Mutational analysis of an antibody Fv designed against an ACT domain-containing protein

The target was an ACT domain-containing protein from Oscillospiraceae.

Target sequence: MKFRLTIDIDELNYAQAIRAILPFVKKEDIPLPEMVLSAAESPGVLENFLKFIPREKQDELILKTFDKNKVRIIAKAHRTAAKYGVDMKISDVSLEERTDDVIVY

Starting Fv, with the heavy and light chains each numbered sequentially: VH: EVKLVESGGGLVQPGGSLTLSCATSGFSVKLRNLYWVRQTPEKRLEWVAYIRRGKGNKYYSDAVKGRFTISRDNAKNTLFLQMSRLKSEDTAVYYCARTRDSPLDYWGQGTSVTVSS VL: DVVMTQTPLSLPVSLGDQASISCRSSQSLLNSRGNNLLHWYLQKPGQSPKLLIYKASNRASGVPDRFSGSGSGTDFTLKISRVEAEDLGVYFCSQNIQTPRVTFGGGTKLEIK

The two are predicted to dock like this:
Amino acid sequence: MKFRLTIDIDELNYAQAIRAILPFVKKEDIPLPEMVLSAAESPGVLENFLKFIPREKQDELILKTFDKNKVRIIAKAHRTAAKYGVDMKISDVSLEERTDDVIVY
Amino acid sequence: EVKLVESGGGLVQPGGSLTLSCATSGFSVKLRNLYWVRQTPEKRLEWVAYIRRGKGNKYYSDAVKGRFTISRDNAKNTLFLQMSRLKSEDTAVYYCARTRDSPLDYWGQGTSVTVSS
Amino acid sequence: DVVMTQTPLSLPVSLGDQASISCRSSQSLLNSRGNNLLHWYLQKPGQSPKLLIYKASNRASGVPDRFSGSGSGTDFTLKISRVEAEDLGVYFCSQNIQTPRVTFGGGTKLEIK
Repeated sequence: MKFRLTIDIDELNYAQAIRAILPFVKKEDIPLPEMVLSAAESPGVLENFLKFIPREKQDELILKTFDKNKVRIIAKAHRTAAKYGVDMKISDVSLEERTDDVIVY
Repeated sequence: EVKLVESGGGLVQPGGSLTLSCATSGFSVKLRNLYWVRQTPEKRLEWVAYIRRGKGNKYYSDAVKGRFTISRDNAKNTLFLQMSRLKSEDTAVYYCARTRDSPLDYWGQGTSVTVSS
Repeated sequence: DVVMTQTPLSLPVSLGDQASISCRSSQSLLNSRGNNLLHWYLQKPGQSPKLLIYKASNRASGVPDRFSGSGSGTDFTLKISRVEAEDLGVYFCSQNIQTPRVTFGGGTKLEIK
């Protein structure tokens, strides 16, 4: 049997999410200045820089960063599952804005 | 700053064809659901065509299904409406608009299409 | 299709008056997540429509607090507490409970007496 897991996220802290993925992605795959990313472990650096970016662009940054790093995210998910004794094959992951404009047949 | 600008409208004869363009900036067309909406000479607003974010599944109102094609070029950040077999009933101002969650939160300025013999 | 009925068709006012516009739908606009998918747009003379109120009661960015939306299900109201010259134009309600299908009300023209 093949499965689909859907996770609804109501709030996401973008600075925390970026900081969390930095150890296993390439900095060039995150559309932020290298100087900001190099200092990202310092409290407030990412948060303060993101404040200068329009919210529309922050939202796009998160979506694009996730999409660009899908392979590394899947690999991390496999490693994490293996730590708990679970063997699985993930064929895809996606992050998208949850909206009320849902297609009706 | 989010911006949409339509172009390509004009005067055409019944049965003719026309392609509208919608140049966008301030957001990525791949990441948003997008509409063409038209306003008739009587000022009524009607949806025309819709393209989903991501894979770009396409949908059409019954009035235009089979005659119009919505498309986009993600690299150029541009939305298109190819119109064929135009009828006098297609005379309208055509807007491109994007959705954010549910409403149409940004509209272009419109491009006028007149179908007259 | 969901039919949207706006009243009145024309609403003459003096500046500073209160204004009230009604929108009724042939079907409930309340979705399974508890949101009313009813939106209000203002089209000023010579301009394209602009989002004013979304999901019945939420003001879009930059919309003055003299605009308020209310209602649920099938009956919705837009109120303007003190009409200003910049508020003149045609108001449209719309629904998208059956995405991609969107239907609009016939419009209400707000104009000076």

All structures and effects on binding described here were predicted by computation, and none was measured experimentally.

The first step combined heavy Leu31Lys, Arg53His, Asp101Gly and Asp105Glu, and the modelled interface deteriorated sharply. In the starting design, heavy Leu31 rested against target Glu60, while heavy Arg53 formed a salt bridge with target Glu96 and a hydrogen bond to the backbone of Glu97. Heavy Asp101 bonded to the target backbone at Asp100 and Asp101, and heavy Asp105 had no stable contact. The variant could not be placed reliably on the target, so the loss could not be traced to one mutation. The starting sequence remained the working design.

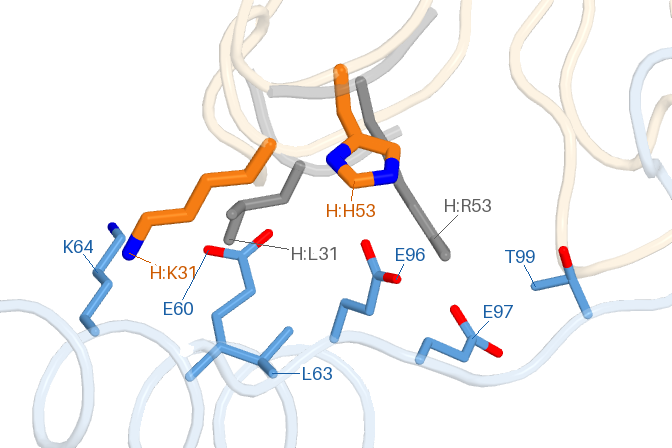
Heavy Arg53His and Leu31Lys are overlaid on the earlier pose, with old side chains in gray, new ones in orange, and target residues including Glu60, Glu96 and Glu97 in blue. In every panel, a dashed line is a polar contact in that particular model; some don't hold up in repeat predictions, and the text doesn't count them.

Heavy Arg53Tyr, tested alone in the second step, underperformed in silico. The arginine had engaged target Glu96 and Glu97, whereas the tyrosine variant gave no dependable binding geometry. A rigid aromatic ring may have been less able than a flexible polar side chain to reach the backbone of this loop.

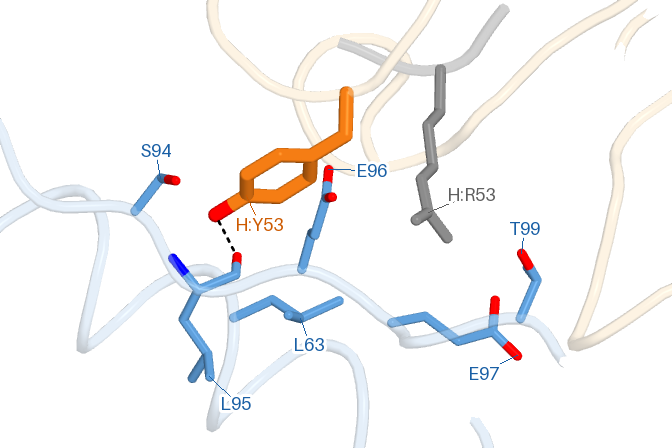
Heavy Arg53Tyr is shown with target Leu63, Ser94, Leu95, Glu96, Glu97 and Thr99.

The third step introduced light Lys55His, which greatly underperformed the working design in silico. The lysine had lain against target Asp100 and formed a salt bridge with it, and without it no convincing complex emerged. Histidine is shorter and mostly uncharged at neutral pH, which suggested that the site needed a positive charge with enough reach to meet the carboxylate.

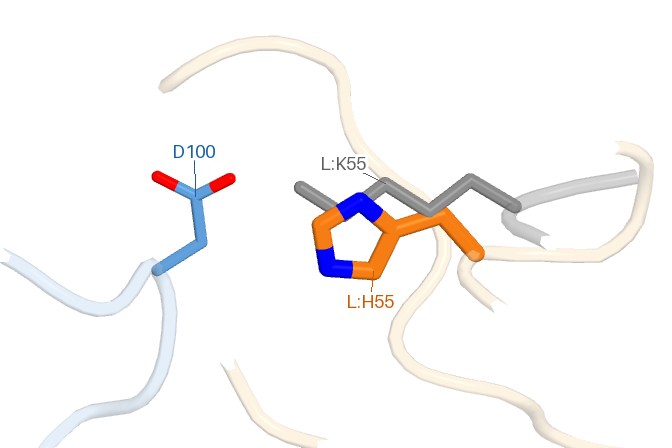
Light Lys55His is shown beside target Asp100.

With heavy Gly54Asn, the fourth step, the modelled interface improved. Neither the glycine nor the asparagine held a persistent contact with the target. Nearby, target Glu97 now packed against heavy Arg100 instead of heavy Arg53. An indirect effect on loop shape was possible, but the contacts did not explain the gain. The mutation was carried into the working design.

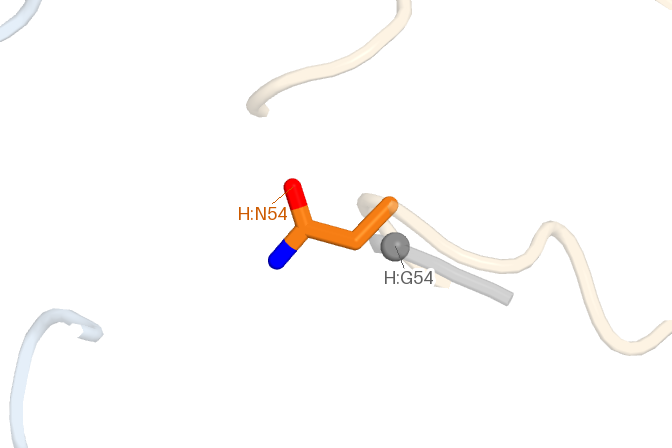
Heavy Gly54Asn is shown, with no target residue near enough to be drawn.

In the fifth step, heavy Gly26Asn, Asn33Asp and Arg100Lys were joined by light Asn35Ser, and the modelled interface deteriorated markedly. Heavy Arg100 had formed salt bridges with target Glu56, Asp59 and Glu97, of which lysine kept only that to Asp59. Heavy residue 33 lost its hydrogen bond to target Asp101, plausibly because the new aspartate repelled it. Heavy residue 26 gave up a glancing contact, while light Ser35 preserved the hydrogen bond to target Asp100. Heavy Lys30 gained a salt bridge to target Asp67, but neighbouring contacts were lost, and the set was discarded.

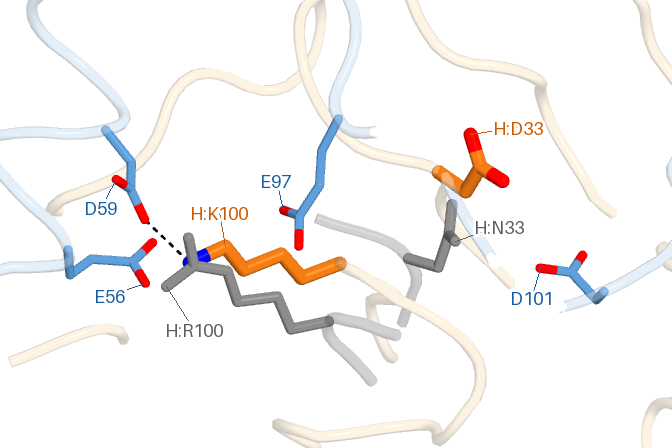
Heavy Arg100Lys and Asn33Asp are shown with target Glu56, Asp59, Glu97 and Asp101.

The sixth step made the single mutation heavy Arg100Tyr, and this variant underperformed in silico. Where arginine had paired with the acidic cluster of target Glu56, Asp59 and Glu97, tyrosine only grazed Asp59 and Glu97. In this pose the neutral ring apparently offered little in return for the salt bridges, and new packing of light Thr99 against target Ile103 did not compensate.

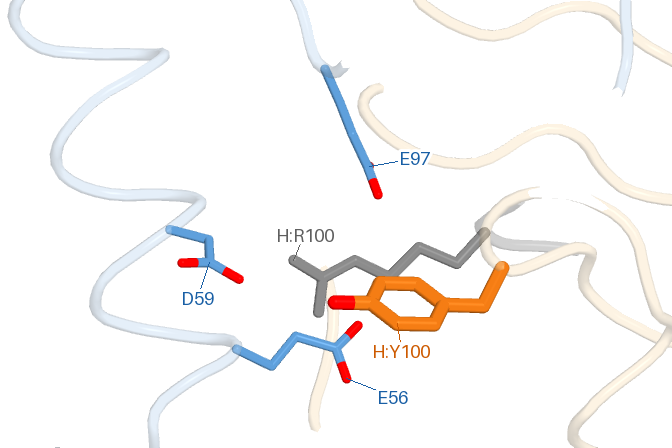
Heavy Arg100Tyr is shown with target Glu56, Asp59 and Glu97.

Heavy Ser102Glu, light Asn31Asp and light Thr99Val made up the seventh step and together underperformed severely in silico. Heavy Ser102 had brushed target Asp100 and Asp101, and light Asn31 had hydrogen-bonded to target Asp100. Light Thr99 had packed against target Asp101 and Val102, with a backbone hydrogen bond to Val104. No reliable pose was obtained. Repulsion between the added carboxylates and the target's aspartates was a likely cause, although the valine's effect could not be separated.

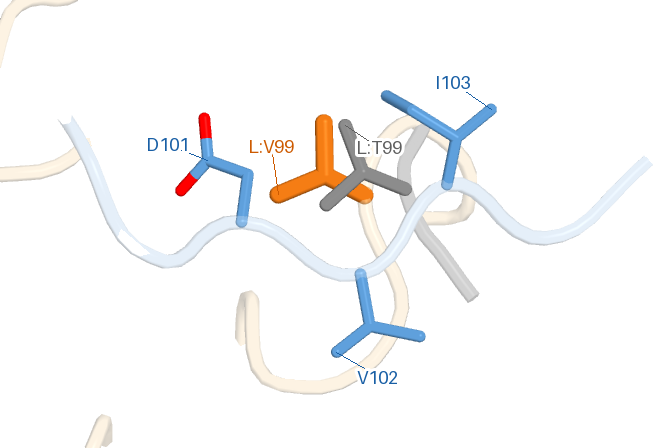
Light Thr99Val is shown with target Asp101, Val102 and Ile103.

When the eighth step brought in heavy Gly26Arg, Phe27Trp and Asp101Tyr with light Lys55Arg, the modelled interface deteriorated greatly. Heavy Gly26 and Phe27 had sat by target Glu56, while heavy Asp101 and light Lys55 had held the backbone and side chain of target Asp100, respectively. Every replacement was larger, so crowding may explain why the variant found no settled position. Keeping a positive charge at light position 55 was not sufficient in this combination.

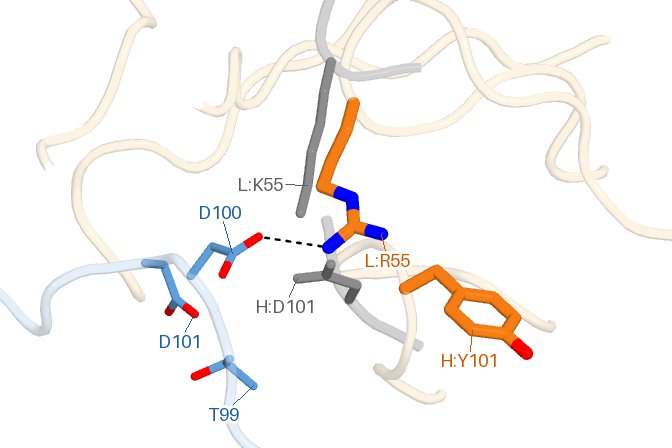
Heavy Asp101Tyr and light Lys55Arg are shown with target Thr99, Asp100 and Asp101.

The ninth step, heavy Ser28Asn, underperformed the working design in silico. The backbone hydrogen bond to target Glu60 survived, but the bonds from the serine hydroxyl to target Glu60 and Lys64 did not. Heavy Phe27 and Leu31 also lost packing against this helix, and heavy Asp101 lost its backbone bond to target Asp101. The longer amide seemed to fit less well where the binder's backbone ran close to the helix.

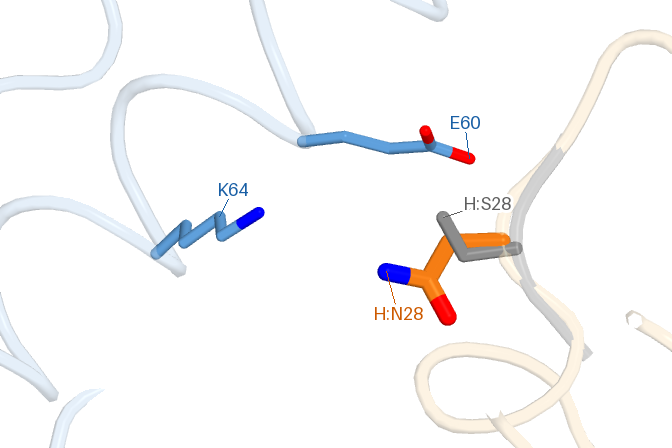
Heavy Ser28Asn is shown with target Glu60 and Lys64.

The tenth step paired heavy Phe27Leu, Asn33Gly and Asp101Leu with light Arg33Tyr, and the modelled interface deteriorated steeply. Light Arg33, though close to the like charge of target Arg98, had formed a salt bridge with target Asp100 and bonded to the backbone of target Thr99. Heavy Asn33 and Asp101 had hydrogen-bonded to the same loop, and heavy Phe27 had leaned on target Glu56. Removing so many polar partners may have released the loop, but there was no trustworthy pose to confirm this.

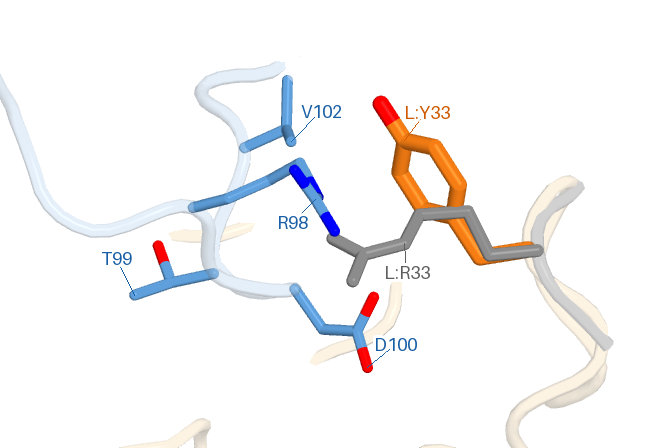
Light Arg33Tyr is overlaid on the earlier pose beside target Arg98, Thr99, Asp100 and Val102.

Heavy Gly26Tyr, heavy Leu31Asp and light Lys55Tyr, the eleventh step, underperformed by a wide margin in silico. Heavy Gly26 had made only marginal contact, but heavy Leu31 had packed against target Glu60 and Lys64, and light Lys55 had paired with target Asp100. The new contacts could not be established. Loss of the lysine's charge was a plausible cause, as in the third step, and an aspartate beside target Glu60 may have added repulsion.

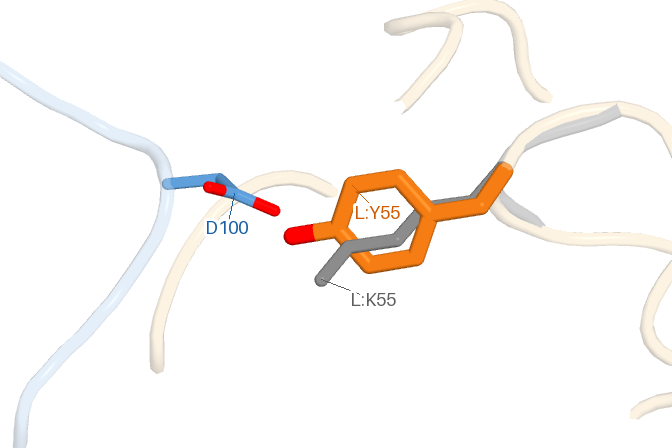
Light Lys55Tyr is overlaid on the earlier pose next to target Asp100.

In the twelfth step, heavy Gly26Lys and Ser28Asp accompanied light Thr99Trp, and the modelled interface deteriorated substantially. No credible complex was predicted. The aspartate replaced a hydroxyl bonded to target Glu60 with a charge likely to repel it, and tryptophan may have been too bulky where light Thr99 had paired with the backbone of target Val104. Neither effect was isolated, and the working design still carried only heavy Gly54Asn.

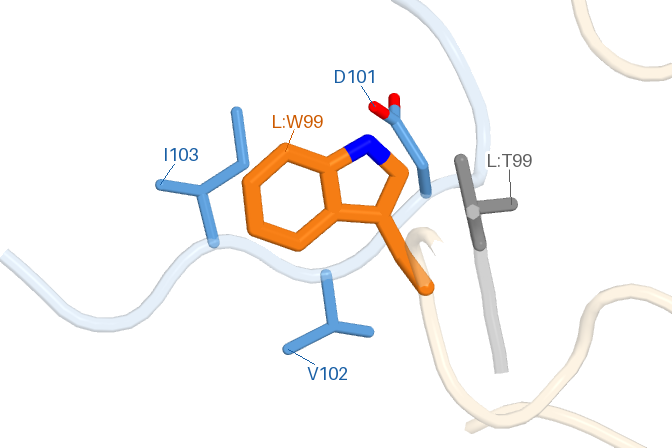
Light Thr99Trp is shown with target Asp101, Val102 and Ile103.

The thirteenth step combined heavy Arg53Gln, Lys55Asn and Arg100Tyr, and the variant outperformed the working design in silico. Heavy Gln53 exchanged the salt bridge with target Glu96 for packing and kept the hydrogen bond to the Glu97 backbone. Heavy residue 55 had no stable contact before or after. The pose shifted, and heavy Tyr100, in place of the arginine's salt bridges, packed against target Glu56 and Asp59 and hydrogen-bonded to Asp59. Heavy Lys30 gained a salt bridge to target Asp67, albeit near target Lys70, while heavy Phe27, Ser28 and Leu31 gave up some helix contacts.

Because heavy Arg100Tyr had underperformed alone, its value appeared to depend on context. The accompanying mutations may have allowed a pose in which the ring could lie against the helix. All three were carried forward.

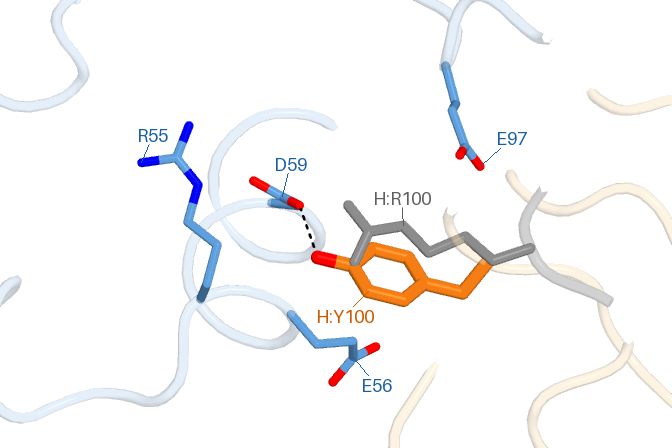
Heavy Arg100Tyr is shown with target Arg55, Glu56, Asp59 and Glu97.

Heavy Asn33Thr, Ser102Thr, Asp105Gln and Tyr106Lys followed in the fourteenth step, and the modelled interface improved. The old residues had at most skimmed the target, and none of the new ones touched it consistently. Elsewhere, heavy Arg32 traded a salt bridge with target Glu56 for one with Glu97, and light Asn35 gained packing against target Asp100, although heavy Asp101 came close to that same acidic residue. A more positive net charge may have suited the acidic surface, but direct contacts did not account for the result. All four mutations entered the working design.

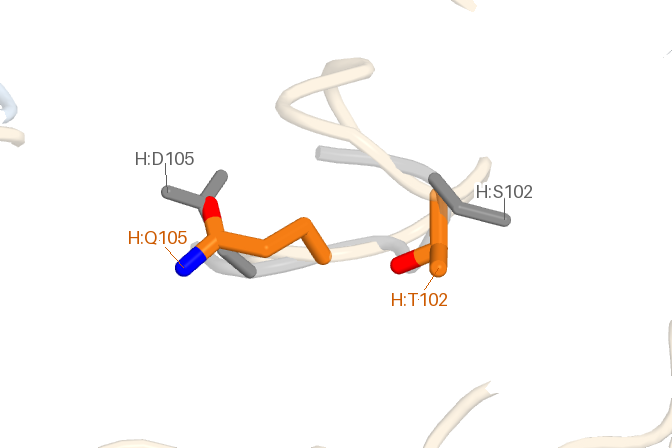
Heavy Ser102Thr and Asp105Gln are shown, with no target residue close enough to appear.

The fifteenth step introduced heavy Leu31Ala and Tyr100Trp with light Leu37Gln and Lys55Glu, a set that underperformed drastically in silico. Heavy Leu31 had packed against target Leu63, Lys64 and Asp67, heavy Tyr100 against target Glu56 and Asp59, and light Leu37 against target Asp100 and Asp101. The variant could not be positioned with confidence and was dropped. Reversing the charge that faced target Asp100 probably contributed, as may the loss of both leucines and the tyrosine hydroxyl.

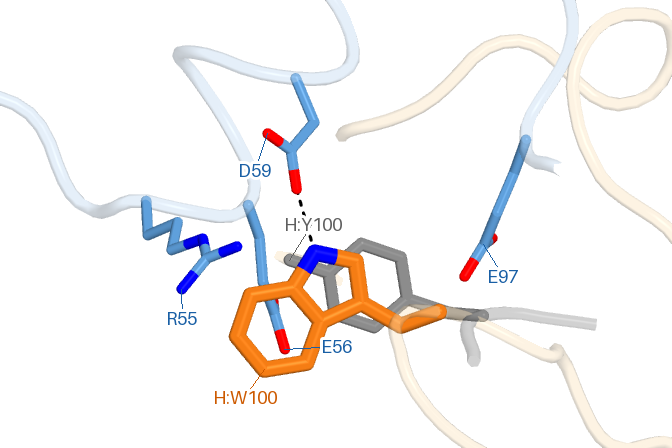
Heavy Tyr100Trp is shown with target Arg55, Glu56, Asp59 and Glu97.

The best design overall came from the fourteenth step and far outperformed the starting Fv in silico. It carried heavy Asn33Thr, Arg53Gln, Gly54Asn, Lys55Asn, Arg100Tyr, Ser102Thr, Asp105Gln and Tyr106Lys, with the light chain unchanged.

Final sequence: VH: EVKLVESGGGLVQPGGSLTLSCATSGFSVKLRTLYWVRQTPEKRLEWVAYIRQNNGNKYYSDAVKGRFTISRDNAKNTLFLQMSRLKSEDTAVYYCARTYDTPLQKWGQGTSVTVSS VL: DVVMTQTPLSLPVSLGDQASISCRSSQSLLNSRGNNLLHWYLQKPGQSPKLLIYKASNRASGVPDRFSGSGSGTDFTLKISRVEAEDLGVYFCSQNIQTPRVTFGGGTKLEIK

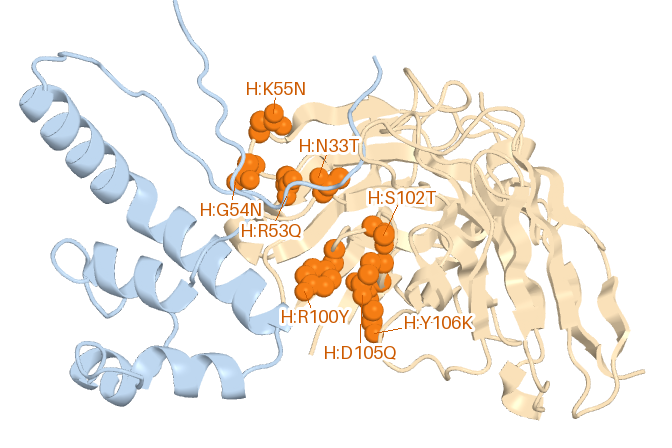
The final complex is shown with the target in pale blue, the binder in pale orange and the side chains that differ from the start as orange spheres.

Taken together, the predictions favored a binder that met the target's acidic helix and loop with positive charges and neutral hydrogen-bonding groups. The clearest preference was for lysine at light position 55, paired with target Asp100 and supported by light Asn31, Asn35 and Leu37. A compact threonine at light position 99 held the adjoining stretch through target Val104. Heavy position 53 was best served by a flexible donor to the target Glu97 backbone, either arginine or glutamine, and in the final model heavy Arg52 and Asn54 also engaged target Glu96.

Along the helix, the favored design kept a small serine at heavy position 28 and a leucine for packing at heavy position 31, with heavy Lys30, Arg32 and Arg98 pairing with target Asp67, Glu60 and Glu56, respectively. Heavy position 100 preferred arginine in the earlier pose and accepted tyrosine in the shifted one. Single mutations argued against histidine at light position 55, tyrosine at heavy position 53 and asparagine at heavy position 28. With less certainty, the combined mutations argued against adding carboxylates opposite the target's acidic residues or bulky side chains where the two backbones met.